Client: The target is a cyclophilin TM1367-like domain-containing protein from Candidatus Hadarchaeia: MARKILLKFPDFEAEVELLEKDHPELCEAIRSALPLEAAIDVWKEEIYFEIPVQMKPRKPTTRTTAGDVSYWPDGPALCVFFGRSQPVGPVETFGVIRRGLENFRRLKAGDRVRVIES

The starting antibody Fv, numbered sequentially along each chain, is: VH: QVQLVQSGAEVRKPGASVTVSCKTSGYTFTSNSMVWVRQAPGQGLEWMGVIEPISDYSYFAQKFKGRVTLTRDTSTSTVFMELSSLRSDDTAIYYCARRAFIKVNGSYRTIFDFWGQGTLVTVSS VL: DIVMTQSPLSLPVTPGEAASISCRSSQSFVYFNGNNYLDWYLQKPGQSPQLLIYLVSNRYTGVPHRFSGSGSGTEFTLKISRVEAEDVGVYYCMQKGPPRTFGQGTKVEIK

Predicted starting complex, target first:
Amino acid sequence: MARKILLKFPDFEAEVELLEKDHPELCEAIRSALPLEAAIDVWKEEIYFEIPVQMKPRKPTTRTTAGDVSYWPDGPALCVFFGRSQPVGPVETFGVIRRGLENFRRLKAGDRVRVIES
Amino acid sequence: QVQLVQSGAEVRKPGASVTVSCKTSGYTFTSNSMVWVRQAPGQGLEWMGVIEPISDYSYFAQKFKGRVTLTRDTSTSTVFMELSSLRSDDTAIYYCARRAFIKVNGSYRTIFDFWGQGTLVTVSS
Amino acid sequence: DIVMTQSPLSLPVTPGEAASISCRSSQSFVYFNGNNYLDWYLQKPGQSPQLLIYLVSNRYTGVPHRFSGSGSGTEFTLKISRVEAEDVGVYYCMQKGPPRTFGQGTKVEIK
């Protein structure tokens, strides 16, 4: 059973399934940094915020799909993709939004997020 | 006191490579990433890339991909920047800078808080 | 492709005079509204850059209170309430959005 984390916004929350089988080291690094609080940034159909996680991606990609939750080492940042936008550089996708993705289009830069284990 | 001390000035011909070192002291070397920025004569600052010393991972500005290599030696707390296939427009002062996390209103953010003294690299025929 | 445009590029000032430097992002889809992505650096003559202001308006340790930053969205300003001789140099804004980008610099000098 895959572990989950929650992205809590003022008006909704999103549930992320961690892809622990394929991304065990990154998922553990993310979990070990929780709880997190941030003000998000918006870039096309992506939100992101800096996180205190510094590690080499093991399975980087430049291709994402809506619902992907990824680590961007250059930030370093947690990113959520919610449309057709693609990352500007390599990311490692470690989670997938299971619930709440439809709400991401209304998010604005500066909106607060809290990230916790569920 | 945090210090970043860079290697001395270099002169190279077009087509050669150069390596600039950045030796750190006053903090735990692997706790922070190191960024590289250059400044051509009479010009502004230009971002080049970043290395994470704990993981040995590097990311580069697209302009420099394929020509810049960043490495580190944890035993000497030193980062190395190699620029290959040098051209005359690579003549610049090259700086290393420490990337540090700070918290503002509960959010993590990064800044470049300490800079090396700069290394002049001159590329001339 | 993001360009950070500073204005003016050259700013001769009389000591004790106020100075104002602007920085603007060229990309509409790179958005700094409410996120405070912008830092300011000063490069004094013959020195490496030094951090002045981070996250739009926060003074770094040891930076005099005559320096202040403000702005939101795509437009940001650095003000020096009373310029002193030690304030000469080139001021750079930097945004951390993808990709990280410096402005061209504003040279402040005593006239």

Consultant: Every structure and effect on binding here comes from computation, not experiment.

Client: With H: and L: marking heavy and light chains, and target residues unprefixed, what does H:Y108W + L:Y37R do?

Consultant: It comes out ahead in the prediction and becomes the parent sequence. In CDR-H3, tryptophan keeps tyrosine's contact with P52 but loses L36. In CDR-L1, arginine hydrogen-bonds to Y48, which tyrosine only grazed. Its charge may suit nearby D41 and E50, though either substitution could be responsible.

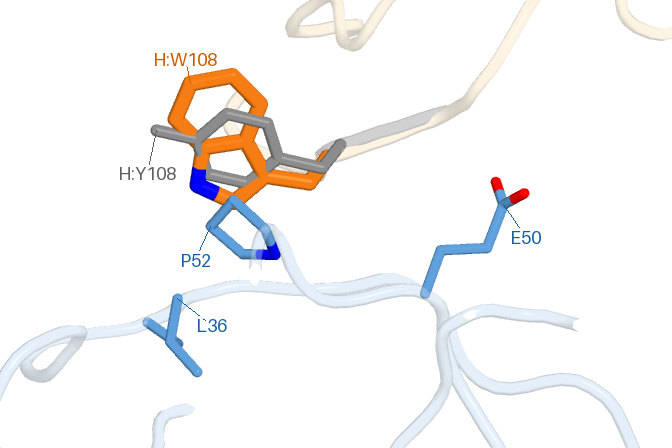
H:Y108W near L36, E50 and P52, with the old side chain gray, the new orange and target residues blue. Dashes in these pictures mark polar contacts in a single prediction; some don't hold up in repeat predictions, and the text doesn't count them.

Client: What about H:V50S + L:R100K?

Consultant: Predicted binding is weaker, so the parent stays. H:V50 hardly touched the target, but L:R100 in CDR-L3 held D74 through a salt bridge and a hydrogen bond to its backbone. Lysine keeps neither, suggesting that charge alone cannot replace arginine's reach and geometry.

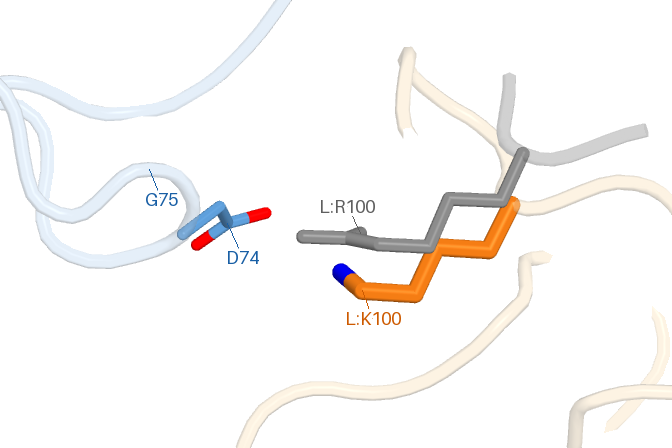
L:R100K beside target D74 and G75.

Client: And H:S107D + L:F32G?

Consultant: This design comes out behind in the prediction. Aspartate keeps serine's contacts with A38 and A39 and turns its hydrogen bond with R112 into a salt bridge, but H:N105 loses its own bond to R112. L:F32 had no stable contact, although glycine might loosen its loop.

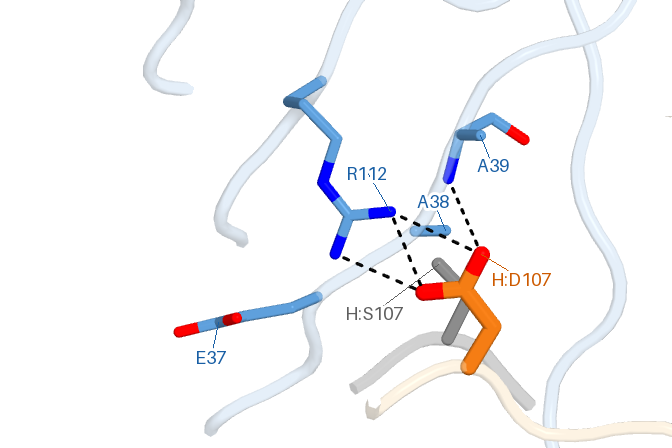
H:S107D with target E37, A38, A39 and R112.

Client: How does H:S107T + L:R37Y fare?

Consultant: It is predicted to bind more weakly. Threonine still reaches A38 and R112 but loses the bond to A39's backbone, perhaps because of its extra methyl group. The restored tyrosine bonds to D41 and lies against Y48 and E50, but offers those acids no positive charge.

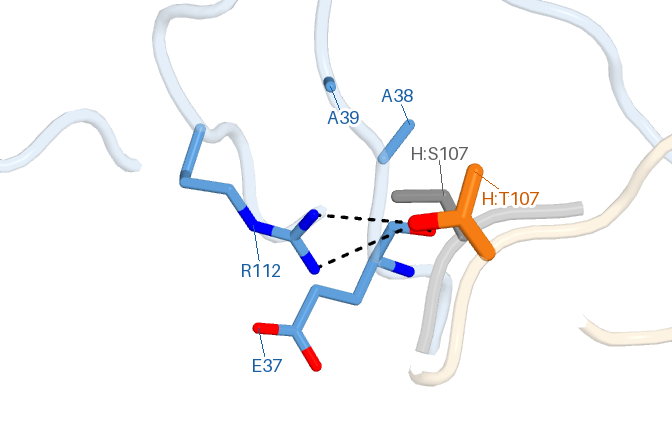
H:S107T among target E37, A38, A39 and R112.

Client: What happens with H:Y59N + H:F101H?

Consultant: It falls far behind in the prediction. H:F101 rested against P52, Q54 and P76; histidine bonds to Q54 but leaves P52. Asparagine in CDR-H2 bonds to D74 but gives up P73, and L:R100 loses its salt bridge. The new polar contacts seem poor compensation for aromatic packing on prolines.

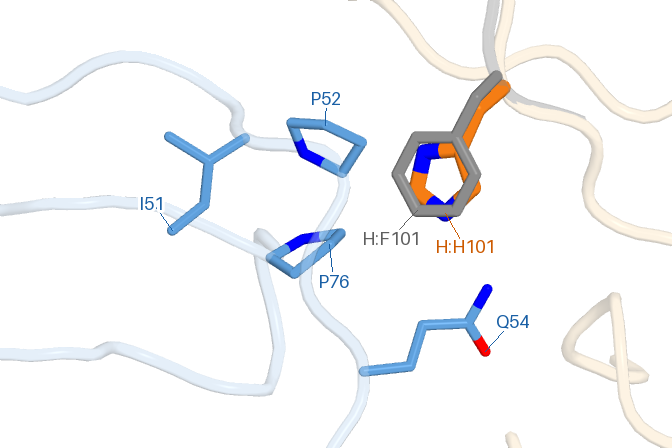
H:F101H with target I51, P52, Q54 and P76.

Client: And H:S31K + H:S33I + L:Y31A?

Consultant: Predicted binding is much weaker. In CDR-H1, lysine preserves the backbone bond to Q54, and isoleucine presses more closely on that residue. Alanine loses the packing of L:Y31 against W43 and K44, a plausible cost, though not an isolated one.

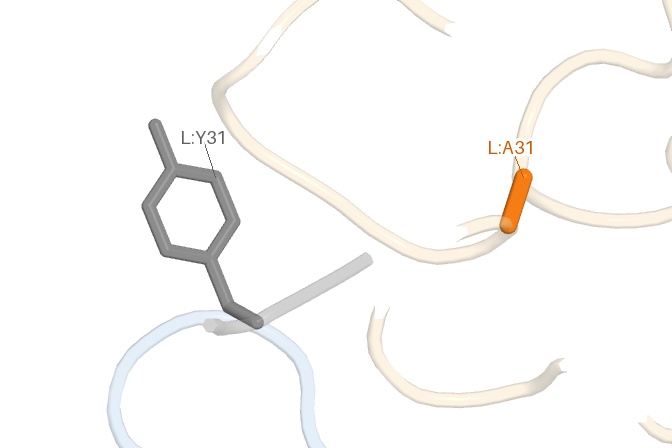
L:Y31A, with the old binder laid onto the new pose and no target residue close enough to draw.

Client: What does L:R37E do alone?

Consultant: It comes out behind in the prediction. The hydrogen bond to Y48 disappears, and a negative charge sits near D41 and E50. Repulsion is a likely reason.

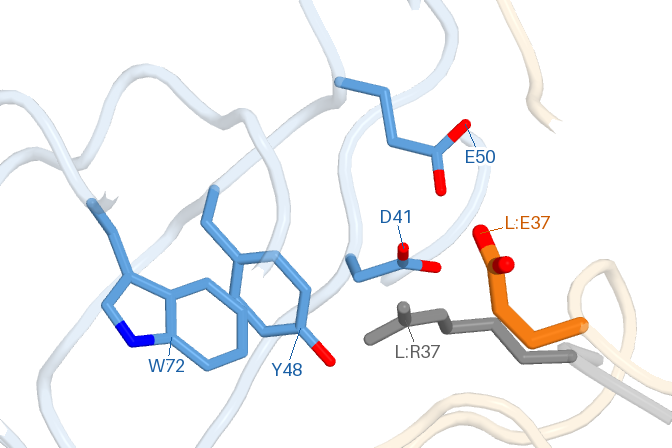
L:R37E near target D41, Y48, E50 and W72.

Client: How about H:S107R + H:W108D + L:R100G?

Consultant: It is predicted to bind far more weakly, and no reliable pose emerges. The old side chains engaged A38, A39, R112, P52 and D74. Arginine facing R112, a lost ring and a lost salt bridge could each hurt, but the new contacts are unknown.

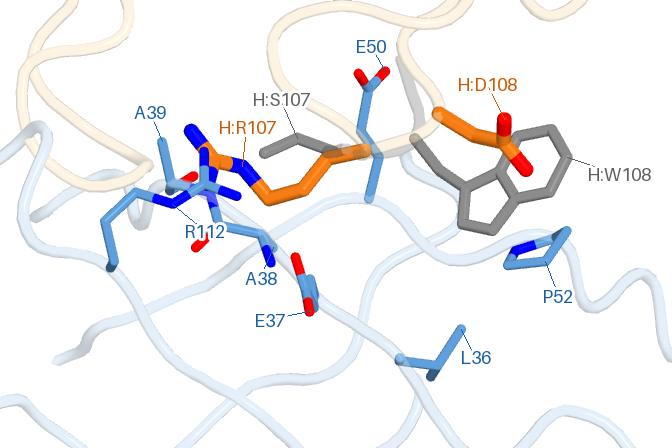
H:S107R + H:W108D laid onto the earlier design's pose, with target L36, E37, A38, A39, E50, P52 and R112.

Client: And H:F101Y?

Consultant: The prediction puts it behind. Tyrosine touches P52, Q54 and P76 just as phenylalanine did, so the contacts don't explain the loss. Possibly the hydroxyl is poorly accommodated between the prolines.

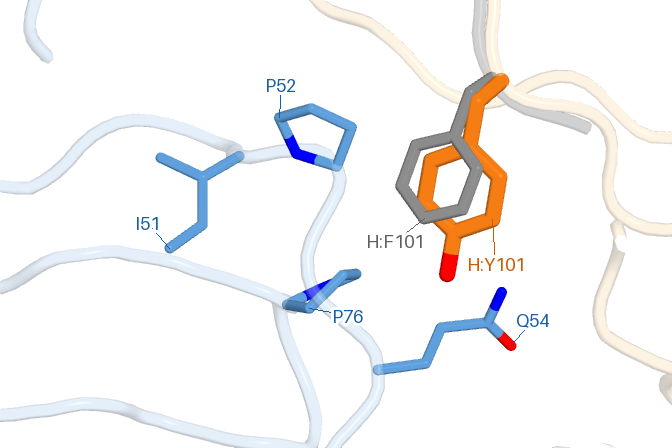
H:F101Y with target I51, P52, Q54 and P76.

Client: What comes of H:S55L + H:Y57I + L:F32V?

Consultant: This design lands far behind in the prediction, without a trustworthy pose. H:S55 lay against M55 and K56, and H:Y57 against K56, P57 and P73, while L:F32 had no lasting contact. Reshaping CDR-H2 may spoil its fit.

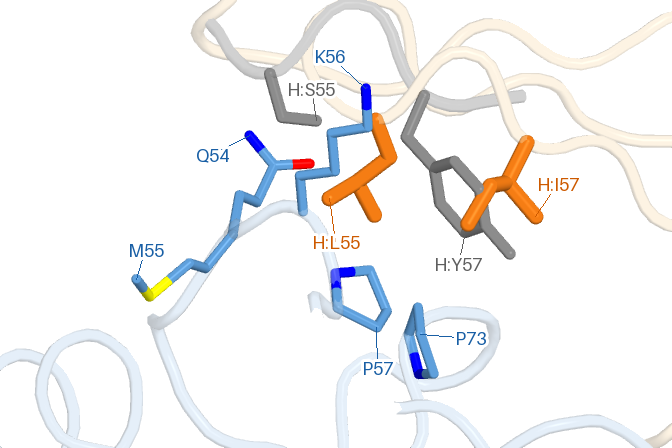
H:Y57I + H:S55L with target Q54, M55, K56, P57 and P73.

Client: What about H:S33A?

Consultant: It is predicted to bind more tightly and becomes the parent sequence. Alanine, like serine, only brushes Q54. However, H:R99 switches its hydrogen bond from D74's backbone to Q54, and H:Y59 leaves P73. Removing the hydroxyl may help indirectly by letting neighbors resettle.

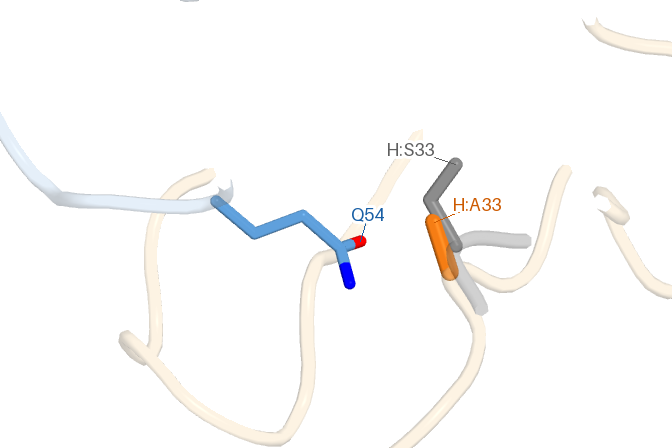
H:S33A beside target Q54.

Client: And H:R109K + L:F29H + L:P98A?

Consultant: It comes out ahead in the prediction, and all three carry forward. Lysine forms a salt bridge with E50, which arginine only skimmed in the parent, while H:T110 loses a bond there. Histidine reaches W43, where phenylalanine had no firm contact, and alanine keeps proline's contact with W72. L:Y31 also gains packing on W43 and a bond to E46. The light chain may be seated better, but credit belongs to the set.

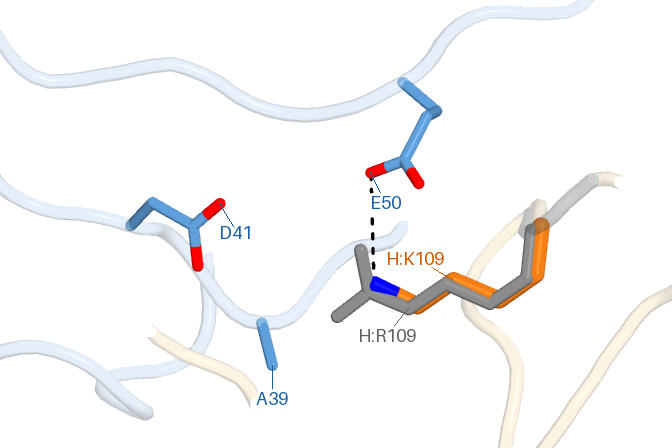
H:R109K with target A39, D41 and E50.

Client: How does H:F101L + H:N105V + L:F32I compare?

Consultant: Predicted binding weakens, so the parent stays. In this parent, L:F32 nestles among Y48, E50, W72, G75 and A77, with a backbone bond to Y48; isoleucine loses all that. Leucine keeps P76 but drops P52 and Q54, while valine retains the backbone bond to R112. The missing flat rings are the likeliest cause.

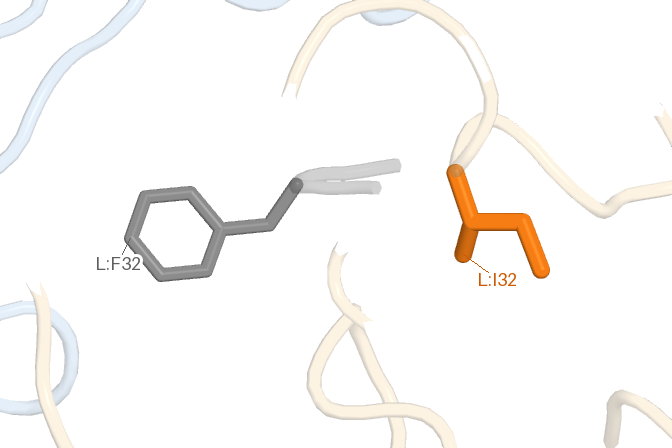
L:F32I, with the old binder laid onto the new pose and no target residue near enough to show.

Client: What does H:S55L do by itself?

Consultant: It is predicted to bind much more weakly. Leucine still touches M55 and K56, but H:Y57 and H:Y59 lose their hydrogen bonds to D74, despite gains at H:T110 and L:R100. Extra bulk may displace CDR-H2, which would also fit the earlier design containing this leucine.

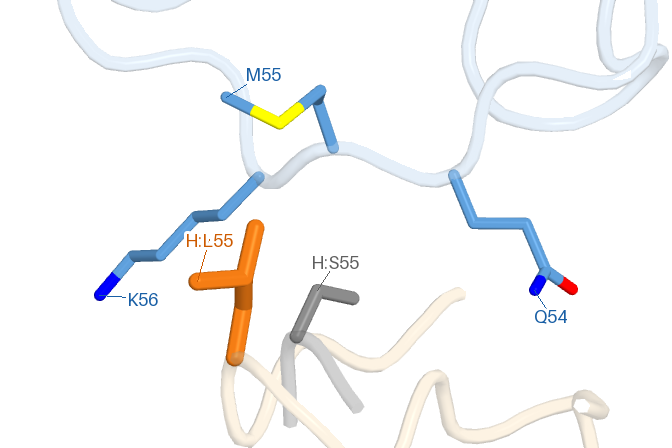
H:S55L with target Q54, M55 and K56.

Client: And H:G106R?

Consultant: The prediction is essentially level, and the parent is retained. Glycine grazed E37 and R112; arginine lies against E37 without a salt bridge. This spot appears to tolerate a long side chain without rewarding it.

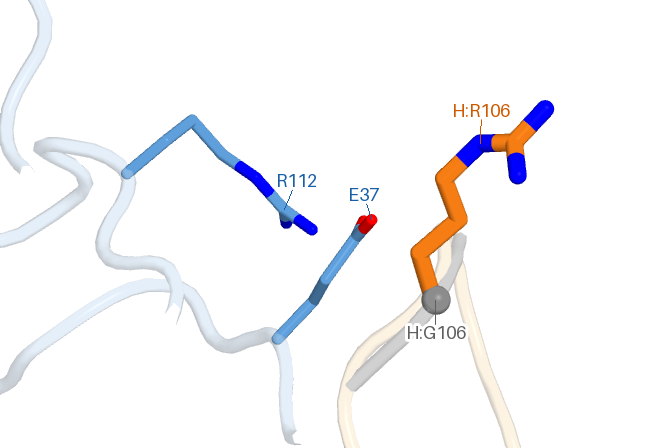
H:G106R near target E37 and R112.

Client: What about H:I54W?

Consultant: It comes out behind in the prediction. Tryptophan makes as little contact with Q54 as isoleucine did. H:Y57 and H:Y59 again lose their bonds to D74 as L:R100 regains its salt bridge, suggesting that bulk here also shifts CDR-H2.

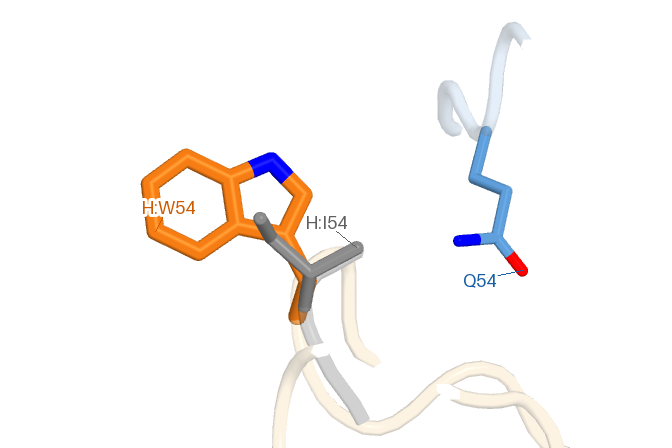
H:I54W beside target Q54.

Client: Which design is best overall?

Consultant: The one carrying H:S33A + H:Y108W + H:R109K + L:F29H + L:Y37R + L:P98A. It has a confidently modelled interface and is predicted to bind far more tightly than the start.

Its sequence is: VH: QVQLVQSGAEVRKPGASVTVSCKTSGYTFTSNAMVWVRQAPGQGLEWMGVIEPISDYSYFAQKFKGRVTLTRDTSTSTVFMELSSLRSDDTAIYYCARRAFIKVNGSWKTIFDFWGQGTLVTVSS VL: DIVMTQSPLSLPVTPGEAASISCRSSQSHVYFNGNNRLDWYLQKPGQSPQLLIYLVSNRYTGVPHRFSGSGSGTEFTLKISRVEAEDVGVYYCMQKGAPRTFGQGTKVEIK

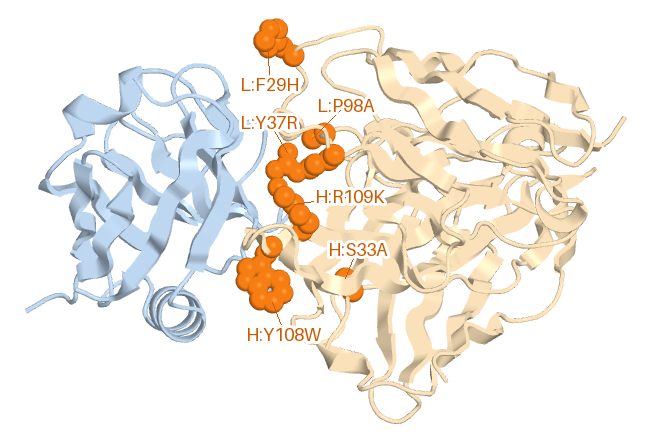
The final complex, with the target pale blue, the binder pale orange and side chains differing from the start as orange spheres.

Client: So what does this target want from a binder?

Consultant: The predictions favor positive charge facing D41 and E50, supplied by L:R37 and H:K109, which both form salt bridges in the final model. They also favor aromatic rings: H:F101 and H:W108 on P52, H:Y57 and H:Y59 around D74, and L:Y31 and L:F32 against Y48 and W72. Small residues suit the rest: H:A33 near Q54, H:S55 against M55 and K56, and H:S107 bonding to A39 and R112.

Single substitutions argue against glutamate at L:37, a hydroxyl on H:F101, and more bulk at H:54 or H:55. Combined ones suggest, less firmly, keeping H:S107, L:R100 and the other aromatic rings.